# Side-chain substitutions in an antibody Fv against a HicA toxin

A tyrosine on one of the target's strands lies at the heart of this binding site, offering a ring for nonpolar contact and a hydroxyl for hydrogen bonding. The target is a type II toxin-antitoxin system HicA family toxin from Synechococcales, and the binder is an antibody Fv. All structures and binding effects described here are computed predictions, not experimental findings.

Target sequence, possibly one domain of the protein: MVRLSGFRYRDVVKRLKRVGFAFDRQAAGSHEIWYQASGQRYTTIPNHPGDMPEGTLRAILRQAGVSVDDFLAH

Starting Fv: VH: QVQLKESGPGLVAPSQSLSITCTVSGFSLSDNLLNWIRQPPGKGLEWLGMIFSSGFAFYNSALKSRLSITKDNSKSQVFLKMNSLQTDDTARYYCARNSADYENLRALDYWGQGTLVTVSA VL: DIQMTQTTSSLSASLGDRVTISCRASHDIYSYLNWYQQKPDGTLKLLIYYASKLASGVPSRFSGSGSGTDYSLTISNLEQEDVATYFCQQSMPPPKTFGGGTKLEIK

The predicted pose of the binder on its target:
């Protein structure tokens, strides 16, 4: 299994922006709704300090329809 | 209290356009996402699309060429337009909101009562 | 698109019974699975979200389970008010898709 550790909120949103995700709104708690117009996908991203849990990042990518390889390439 | 109510034309002739309004209360459209769903008589539910806080909309790809979803936050209204109606577009049309709770943001926690639209010559 | 299948289209059961309604996804949906109740008058209500979590105000006799592609809704101690059609729905994008529904009747 490819490792997805060591990524922070800023790293995650930067990479998702590169594939066309844009911020929509602040949801409850620290969570944000981000959507991709071209692929009609959306995902929820927690904005917490520190390293994002690997399982959380996998869930973000799964909902976003972004492969781990595409995420890591940038 | 959260409420959604659909208002539509009832009867529409084939080839004409459908316009339905979802009027909401108890929450703000600037802070919530809204969905349109339909149910043909005796059949299941079909997701039509959704509109984000920003006003950008997603559509069911099978129907995208005929659908338009827009909103007016200040009037608490979301609008569904569907062009080129045929008899198989006869259905009860619902609006429903995504939950505001971050643990279930992808669930539809409140639904309107639905409005029946019949497409008939 | 992810296809959602409810192979049982109707069920008949007695008051107080325990019933289980099945739902299968064509692909893994990672527990992004909701259950809705549609009363005979057409009104819809969220029962279960994220496969097993009970929505606010829903009686505890409703429960959900499953993972991967196989999910189920269980209703214990059936009451007359439970006469309805039950729909599963996957919330993985796109598009959101529903099962065909399971109509529950009380004999």
């Amino acid at each position: 299994m490819v490792r997805l550790s060591g990524f922070r909120y800023r790293d995650v949103v930067k990479r998702l922006k590169r594939v066309g995700f844009a911020f929509d709104r602040q949801a409850a708690g620290s969570h944000e709704i981000w959507y991709q117009a071209s692929g009609q996908r959306y995902t929820t991203i927690p904005n917490h300090p520190g390293d994002m849990p690997e399982g959380t990042l996998r869930a973000i990518l799964r909902q976003a329809g972004v492969s781990v390889d595409d995420f890591l390439a940038h | 209290q959260v409420q959604l109510k659909e208002s539509g034309p009832g009867l529409v002739a084939p080839s004409q356009s459908l316009s339905i309004t979802c009027t909401v209360s108890g929450f703000s459209l600037s802070d919530n996402l809204l969905n349109w769903i339909r149910q043909p008589p005796g059949k299941g539910l079909e997701w039509l699309g959704m509109i984000f806080s920003s006003g950008f909309a997603f559509y069911n790809s099978a129907l995208k060429s005929r659908l338009s979803i827009t909103k007016d936050n200040s009037k608490s209204q979301v609008f569904l337009k569907m062009n080129s109606l045929q008899t198989d577009d006869t259905a009860r049309y619902y609006c429903a909101r995504n939950s505001a709770d971050y643990e279930n943001l992808r669930a539809l926690d409140y639904w309107g009562q639905g409005t029946l639209v019949t497409v008939s010559a | 698109d992810i296809q959602m299948t409810q192979t049982t289209s109707s069920l008949s059961a007695s008051l107080g019974d325990r019933v289980t309604i099945s739902c299968r996804a064509s692909h893994d949906i990672y527990s992004y699975l909701n259950w809705y109740q549609q009363k005979p008058d057409g009104t819809l209500k969220l029962l279960i979200y994220y496969a097993s979590k009970l929505a606010s105000g829903v009686p505890s006799r409703f429960s959900g389970s499953g993972s991967g592609t196989d999910y189920s809704l269980t209703i214990s101690n059936l009451e007359q008010e439970d006469v309805a059609t039950y729909f599963c729905q996957q919330s993985m994008p796109p598009p959101k898709t529903f099962g065909g529904g399971t109509k529950l009747e009380i004999k």

Heavy-chain residues carry the prefix H:, light-chain residues L:, and target residues none. Numbering is sequential along each chain. The central tyrosine, Y42, meets H:M50, H:F52, H:R106 and L:K96. CDR-H2 covers the strand residues D24, R25, I33 and Y35, while the light chain reaches R41 and the helical residues R62 and Q63. Each mutant is compared with its parent, the best design up to that point.

## H:F58Y

As a result of H:F58Y, predicted affinity decreases. In CDR-H2, the phenylalanine lies against Y35, Q36, Q40 and R41. The tyrosine hydrogen-bonds to the backbone of Q36 and R41 and touches Y42, but loses Y35. A hydroxyl must shed water to enter an interface, and the new bonds may not repay that cost and the lost aromatic contact. The phenylalanine stays.

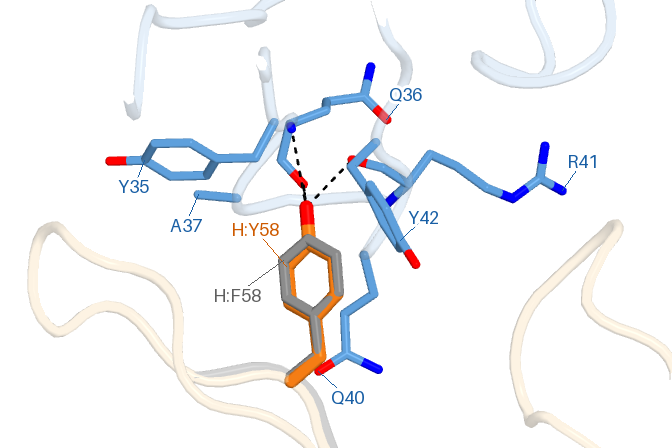
H:F58Y near Y35, Q36, Q40, R41 and Y42, with the old side chain gray, the new one orange and target residues blue. In every panel, a dashed line is a polar contact in that particular model; the text counts only contacts that most of the models share.

## H:A100T

After H:A100T, the modelled interface is plausibly as stable as before. This CDR-H3 alanine only grazes A28, as does the threonine. The added hydroxyl and methyl find no new partner, and the substitution is not kept.

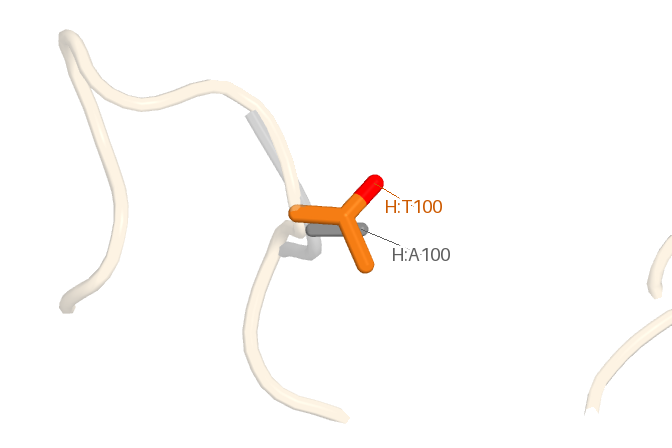
H:A100T, with no target residue close enough to draw.

## L:S91G

According to the model, L:S91G likely has no effect on binding. Neither serine nor glycine at this CDR-L3 position makes lasting contact with the target, so removing the side chain appears to cost little. The parent is unchanged.

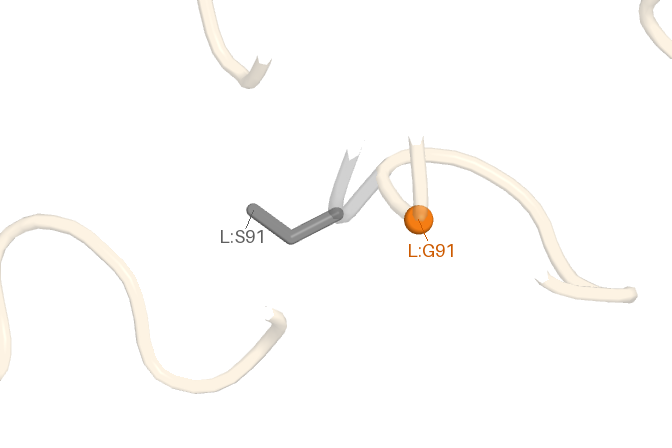
L:S91G, with no target residue within drawing range.

## L:P93F

Once L:P93F is made, the binder is predicted to grip the target more tightly than the parent does. The CDR-L3 proline touches R41 alone. Phenylalanine keeps that contact and extends to G65, in a target loop. Glycine leaves backbone exposed for a ring to cover, and this added surface probably explains the gain. The mutant becomes the parent.

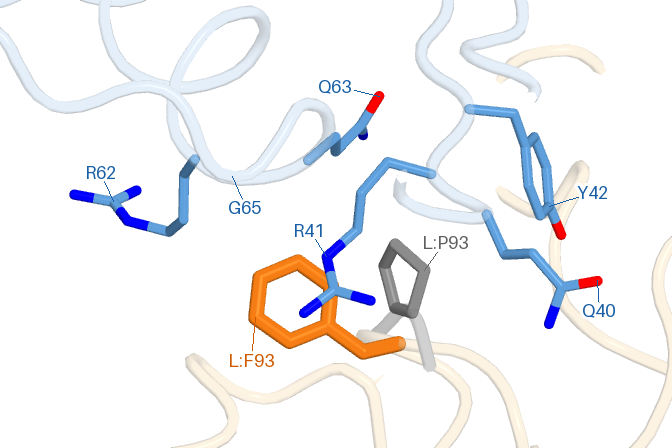
L:P93F among Q40, R41, Y42, R62, Q63 and G65.

## H:N32Y

For H:N32Y, computed affinity shows no real departure from the parent. The CDR-H1 asparagine brushes R25, and the tyrosine has no consistent target contact. A larger side chain seems to offer little without a surface to cover. The asparagine stays.

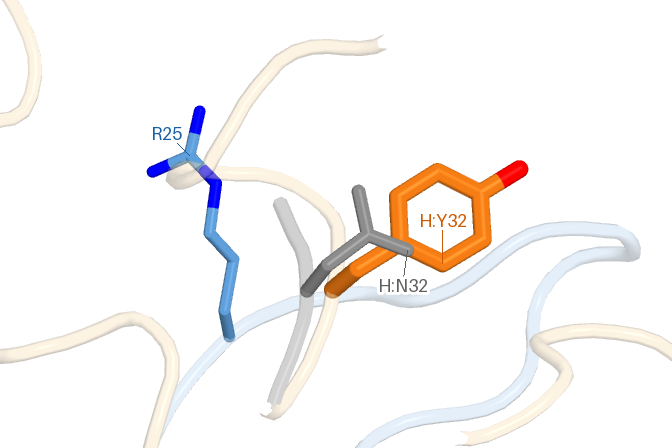
H:N32Y beside R25.

## H:A100T revisited

When H:A100T is made in the current parent, predicted affinity holds. Threonine again only skims A28. Elsewhere, H:L33 comes into contact with R25, without evident benefit, and the substitution is again set aside.

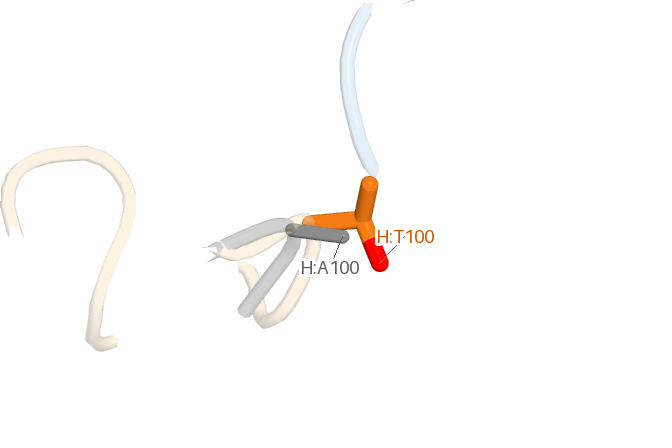
H:A100T in the current parent, with no target residue near enough to show.

## H:D31G, H:F58W and L:Y32D

With H:D31G, H:F58W and L:Y32D, the modelled interface is plausibly far less stable. In the parent, H:D31 in CDR-H1 forms a backbone hydrogen bond with R25, H:F58 spans Y35, Q36, Q40, R41 and Y42, and L:Y32 in CDR-L1 both covers and hydrogen-bonds to Q63.

The mutant cannot be placed reliably on the target, so its contacts are unknown. Glycine may loosen its loop, tryptophan may crowd the strands, and aspartate lacks the tyrosine's reach. None can be blamed individually, and none is kept.

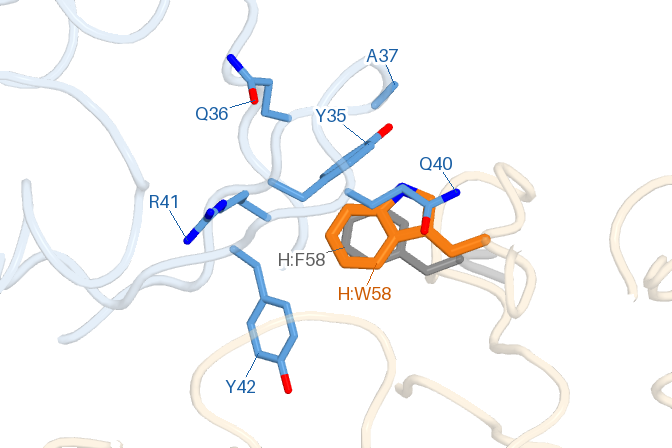
H:F58W with Y35, Q36, A37, Q40, R41 and Y42.

## H:S53Q, H:F56R and L:F93P

The model suggests that H:S53Q, H:F56R and L:F93P together likely diminish binding. In CDR-H2, H:S53 hydrogen-bonds to D24 and R25, whereas glutamine merely rests against R25. Arginine at H:56 keeps the Y35 contact and adds a hydrogen bond to it, but gives up A37. Restoring proline at L:93 forfeits G65.

Elsewhere, H:R106 gains a bond to the Q63 backbone, but the H:S54 backbone bond to D24, the L:K96 bond to Y42 and the H:F58 contact with Q36 disappear. The depleted network around D24 may add to the cost of undoing L:P93F. The parent stands.

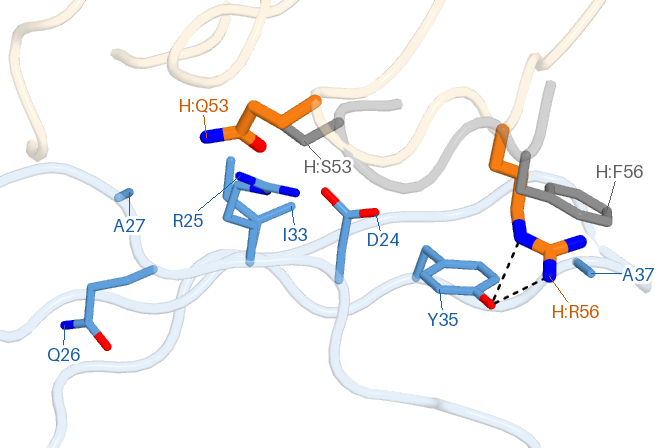
H:S53Q and H:F56R near D24, R25, I33, Y35 and A37.

## H:Y102S, H:E103L and L:F93H

Once H:Y102S, H:E103L and L:F93H are made, the binder is expected to hold the target more tightly than the parent does. In CDR-H3, the serine gives up the tyrosine's contact with target residue H31. The leucine reaches T44, which the glutamate does not, while H:L105 leaves it.

Histidine at L:93 loses G65 but stays against R41, hydrogen-bonding to it and to the R62 backbone. L:P94 also gains a backbone bond to R41, although H:S53 loses a bond to D24. A ring with polar nitrogens plausibly suits the space between strand and helix, but its contribution cannot be separated from the CDR-H3 changes. All three substitutions are carried forward.

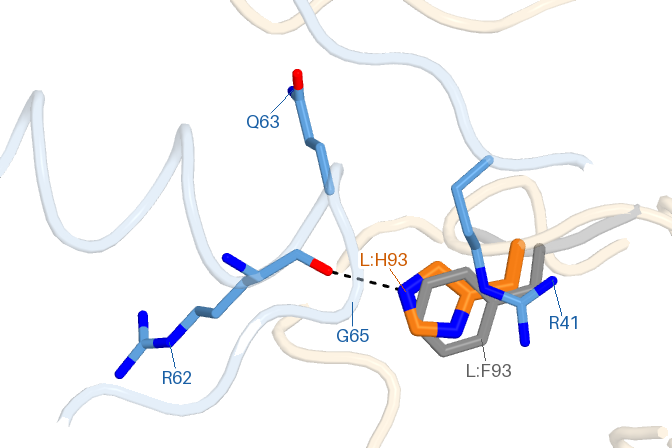
L:F93H with R41, R62, Q63 and G65.

## H:N32E, H:F52W and H:S53D

For H:N32E, H:F52W and H:S53D, computed affinity shows a steep decline from the parent. Beforehand, H:N32 grazes R25, H:F52 sits among D24, I33, Y35 and Y42, and H:S53 bonds to D24 and R25. The mutant yields no trustworthy binding geometry. Aspartate could be repelled by D24 and tryptophan could strain a snug site, though neither explanation is tested alone. The set is discarded.

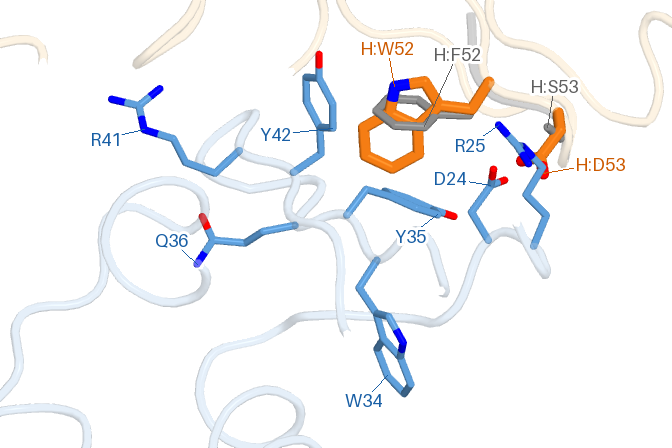
H:F52W and H:S53D laid onto the parent's pose, near D24, R25, Y35 and Y42.

## H:S30T, H:F52L and L:Y30Q

As a result of H:S30T, H:F52L and L:Y30Q, predicted affinity falls sharply. Threonine at H:30, in CDR-H1, skims R25 just as serine does. Glutamine at L:30, in CDR-L1, keeps the tyrosine's contact with R62 and adds a hydrogen bond. Leucine at H:52 retains D24 and Y35 but loses I33 and Y42.

H:L33 now touches Y42 and H:S54 lies against D24, but H:D31 and H:S53 lose their bonds to R25, and H:F58 leaves Q36. An underfilled center is a reasonable, unproven explanation. The parent is retained.

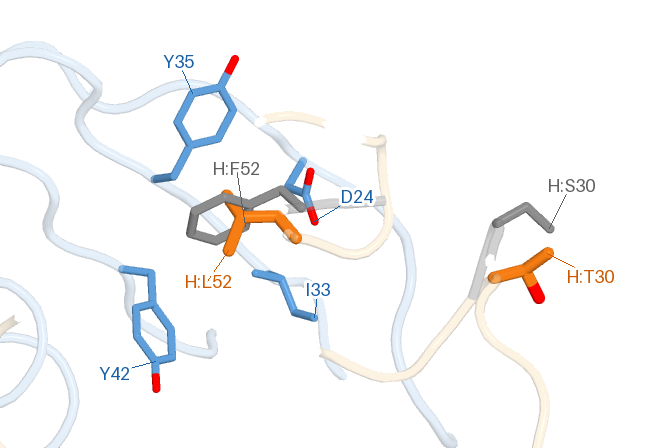
H:F52L and H:S30T, shown with D24, I33, Y35 and Y42.

## H:F52W, H:S53G and H:L103R

After H:F52W, H:S53G and H:L103R, the modelled interface is plausibly much less stable. Tryptophan reaches the same target residues as phenylalanine. Glycine preserves the backbone bond to D24 but loses R25, and arginine at H:103 abandons T44. L:M92 settles against R62, while H:N98 loses a hydrogen bond to Y42.

The tryptophan's contacts do not explain the drop, which could arise from the other substitutions or from subtle crowding around Y42. None is adopted.

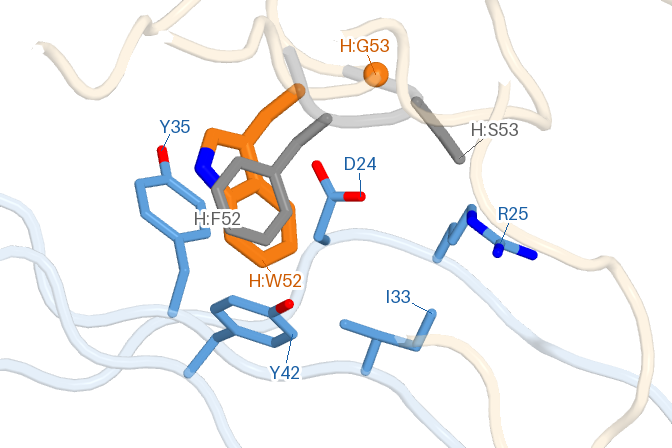
H:F52W and H:S53G among D24, R25, I33, Y35 and Y42.

## H:D31T, L:Y30E and L:Y32K

By the model's account, H:D31T, L:Y30E and L:Y32K likely diminish binding greatly. Threonine at H:31 loses the backbone bond to R25. Glutamate at L:30 remains against R62 and forms a salt bridge with it. Lysine at L:32 still touches Q63 but lacks the tyrosine's hydrogen bond.

H:R106 also loses its side-chain hold on Q63, and L:H93 its bond to the R62 backbone, although H:S53 regains a bond to D24. The salt bridge apparently cannot offset these losses, so the parent stays.

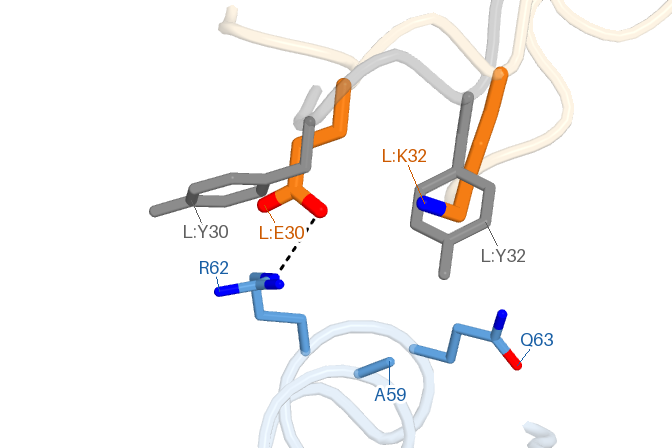
L:Y32K and L:Y30E beside A59, R62 and Q63.

## L:M92L

Once L:M92L is made, the binder is predicted to grip more tightly than the parent does. In the parent, this CDR-L3 methionine only brushes R62 and Q63, whereas leucine nestles against both. Its branched, less flexible side chain may fit their aliphatic portions better and lose less freedom on binding. Elsewhere, H:S53 trades its R25 bond for one to D24, and L:K96 lies less closely against Y42. The mutant becomes the parent.

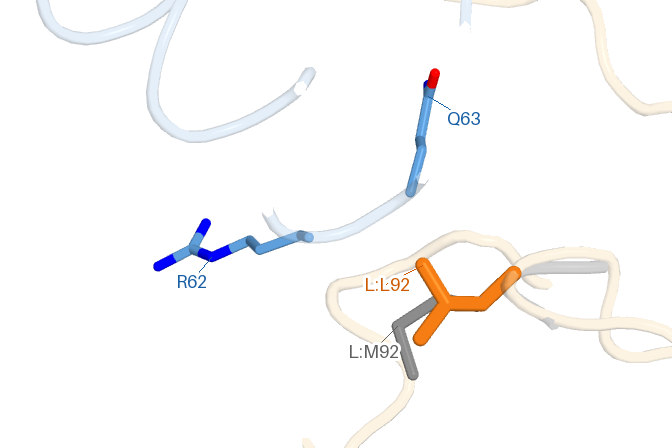
L:M92L with R62 and Q63.

## L:P94W

For L:P94W, computed affinity drops far below that of the parent. The CDR-L3 proline rests against Y42 and forms a backbone hydrogen bond with R41. Tryptophan keeps the bond but contacts Q40 instead of Y42. Proline probably supplies both a compact surface for Y42 and a constraint on the loop's shape, and it is retained.

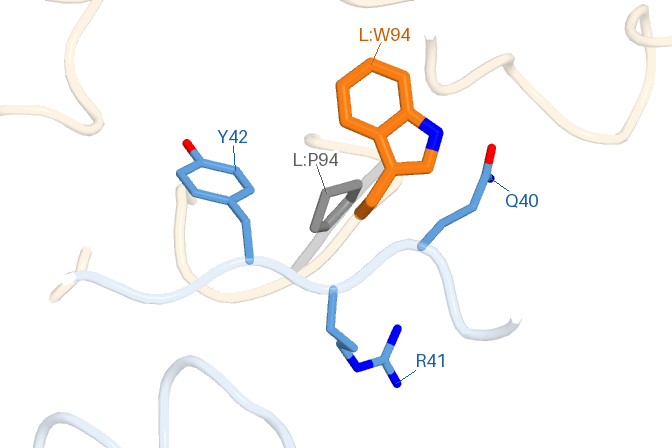
L:P94W near Q40, R41 and Y42.

## The resulting design

The best design is the L:M92L mutant, which also carries H:Y102S, H:E103L and L:P93H relative to the start. Its predicted binding is far better than that of the starting Fv, and its interface is modelled with confidence.

Final Fv: VH: QVQLKESGPGLVAPSQSLSITCTVSGFSLSDNLLNWIRQPPGKGLEWLGMIFSSGFAFYNSALKSRLSITKDNSKSQVFLKMNSLQTDDTARYYCARNSADSLNLRALDYWGQGTLVTVSA VL: DIQMTQTTSSLSASLGDRVTISCRASHDIYSYLNWYQQKPDGTLKLLIYYASKLASGVPSRFSGSGSGTDYSLTISNLEQEDVATYFCQQSLHPPKTFGGGTKLEIK

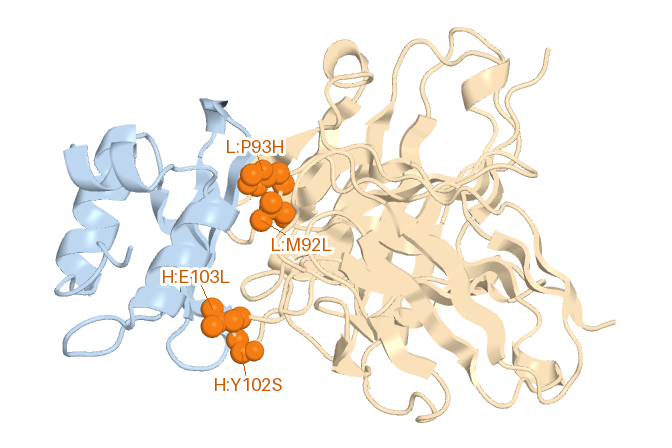
The final complex, with the target pale blue, the binder pale orange and side chains that differ from the start as orange spheres.

## What the predictions favor

Around Y42 and the adjoining strands, the predictions favor close-fitting nonpolar side chains: phenylalanines at H:52, H:56 and H:58, and proline at L:94. H:N98, H:R106 and L:K96 supply hydrogen bonds to Y42. At D24 and R25, they favor the small hydroxyls of H:S53 and H:S54, along with H:D31, which forms a salt bridge to R25 in the final model.

Toward R41 and the helix bearing R62 and Q63, they favor leucine at L:92, a ring at L:93 and the tyrosines at L:30 and L:32. Phenylalanine at L:93 helps on its own, while histidine is supported only alongside the CDR-H3 changes. The substitutions tried alone at H:32, H:100 and L:91 make little difference.

The clearest changes to avoid are a hydroxyl on H:F58 and tryptophan at L:94. Replacing H:D31, H:F52, H:S53 or the CDR-L1 tyrosines also looks risky, though that evidence comes from combined substitutions. On this surface, a new hydrogen bond or salt bridge does not ensure better predicted binding when established contacts are lost with it.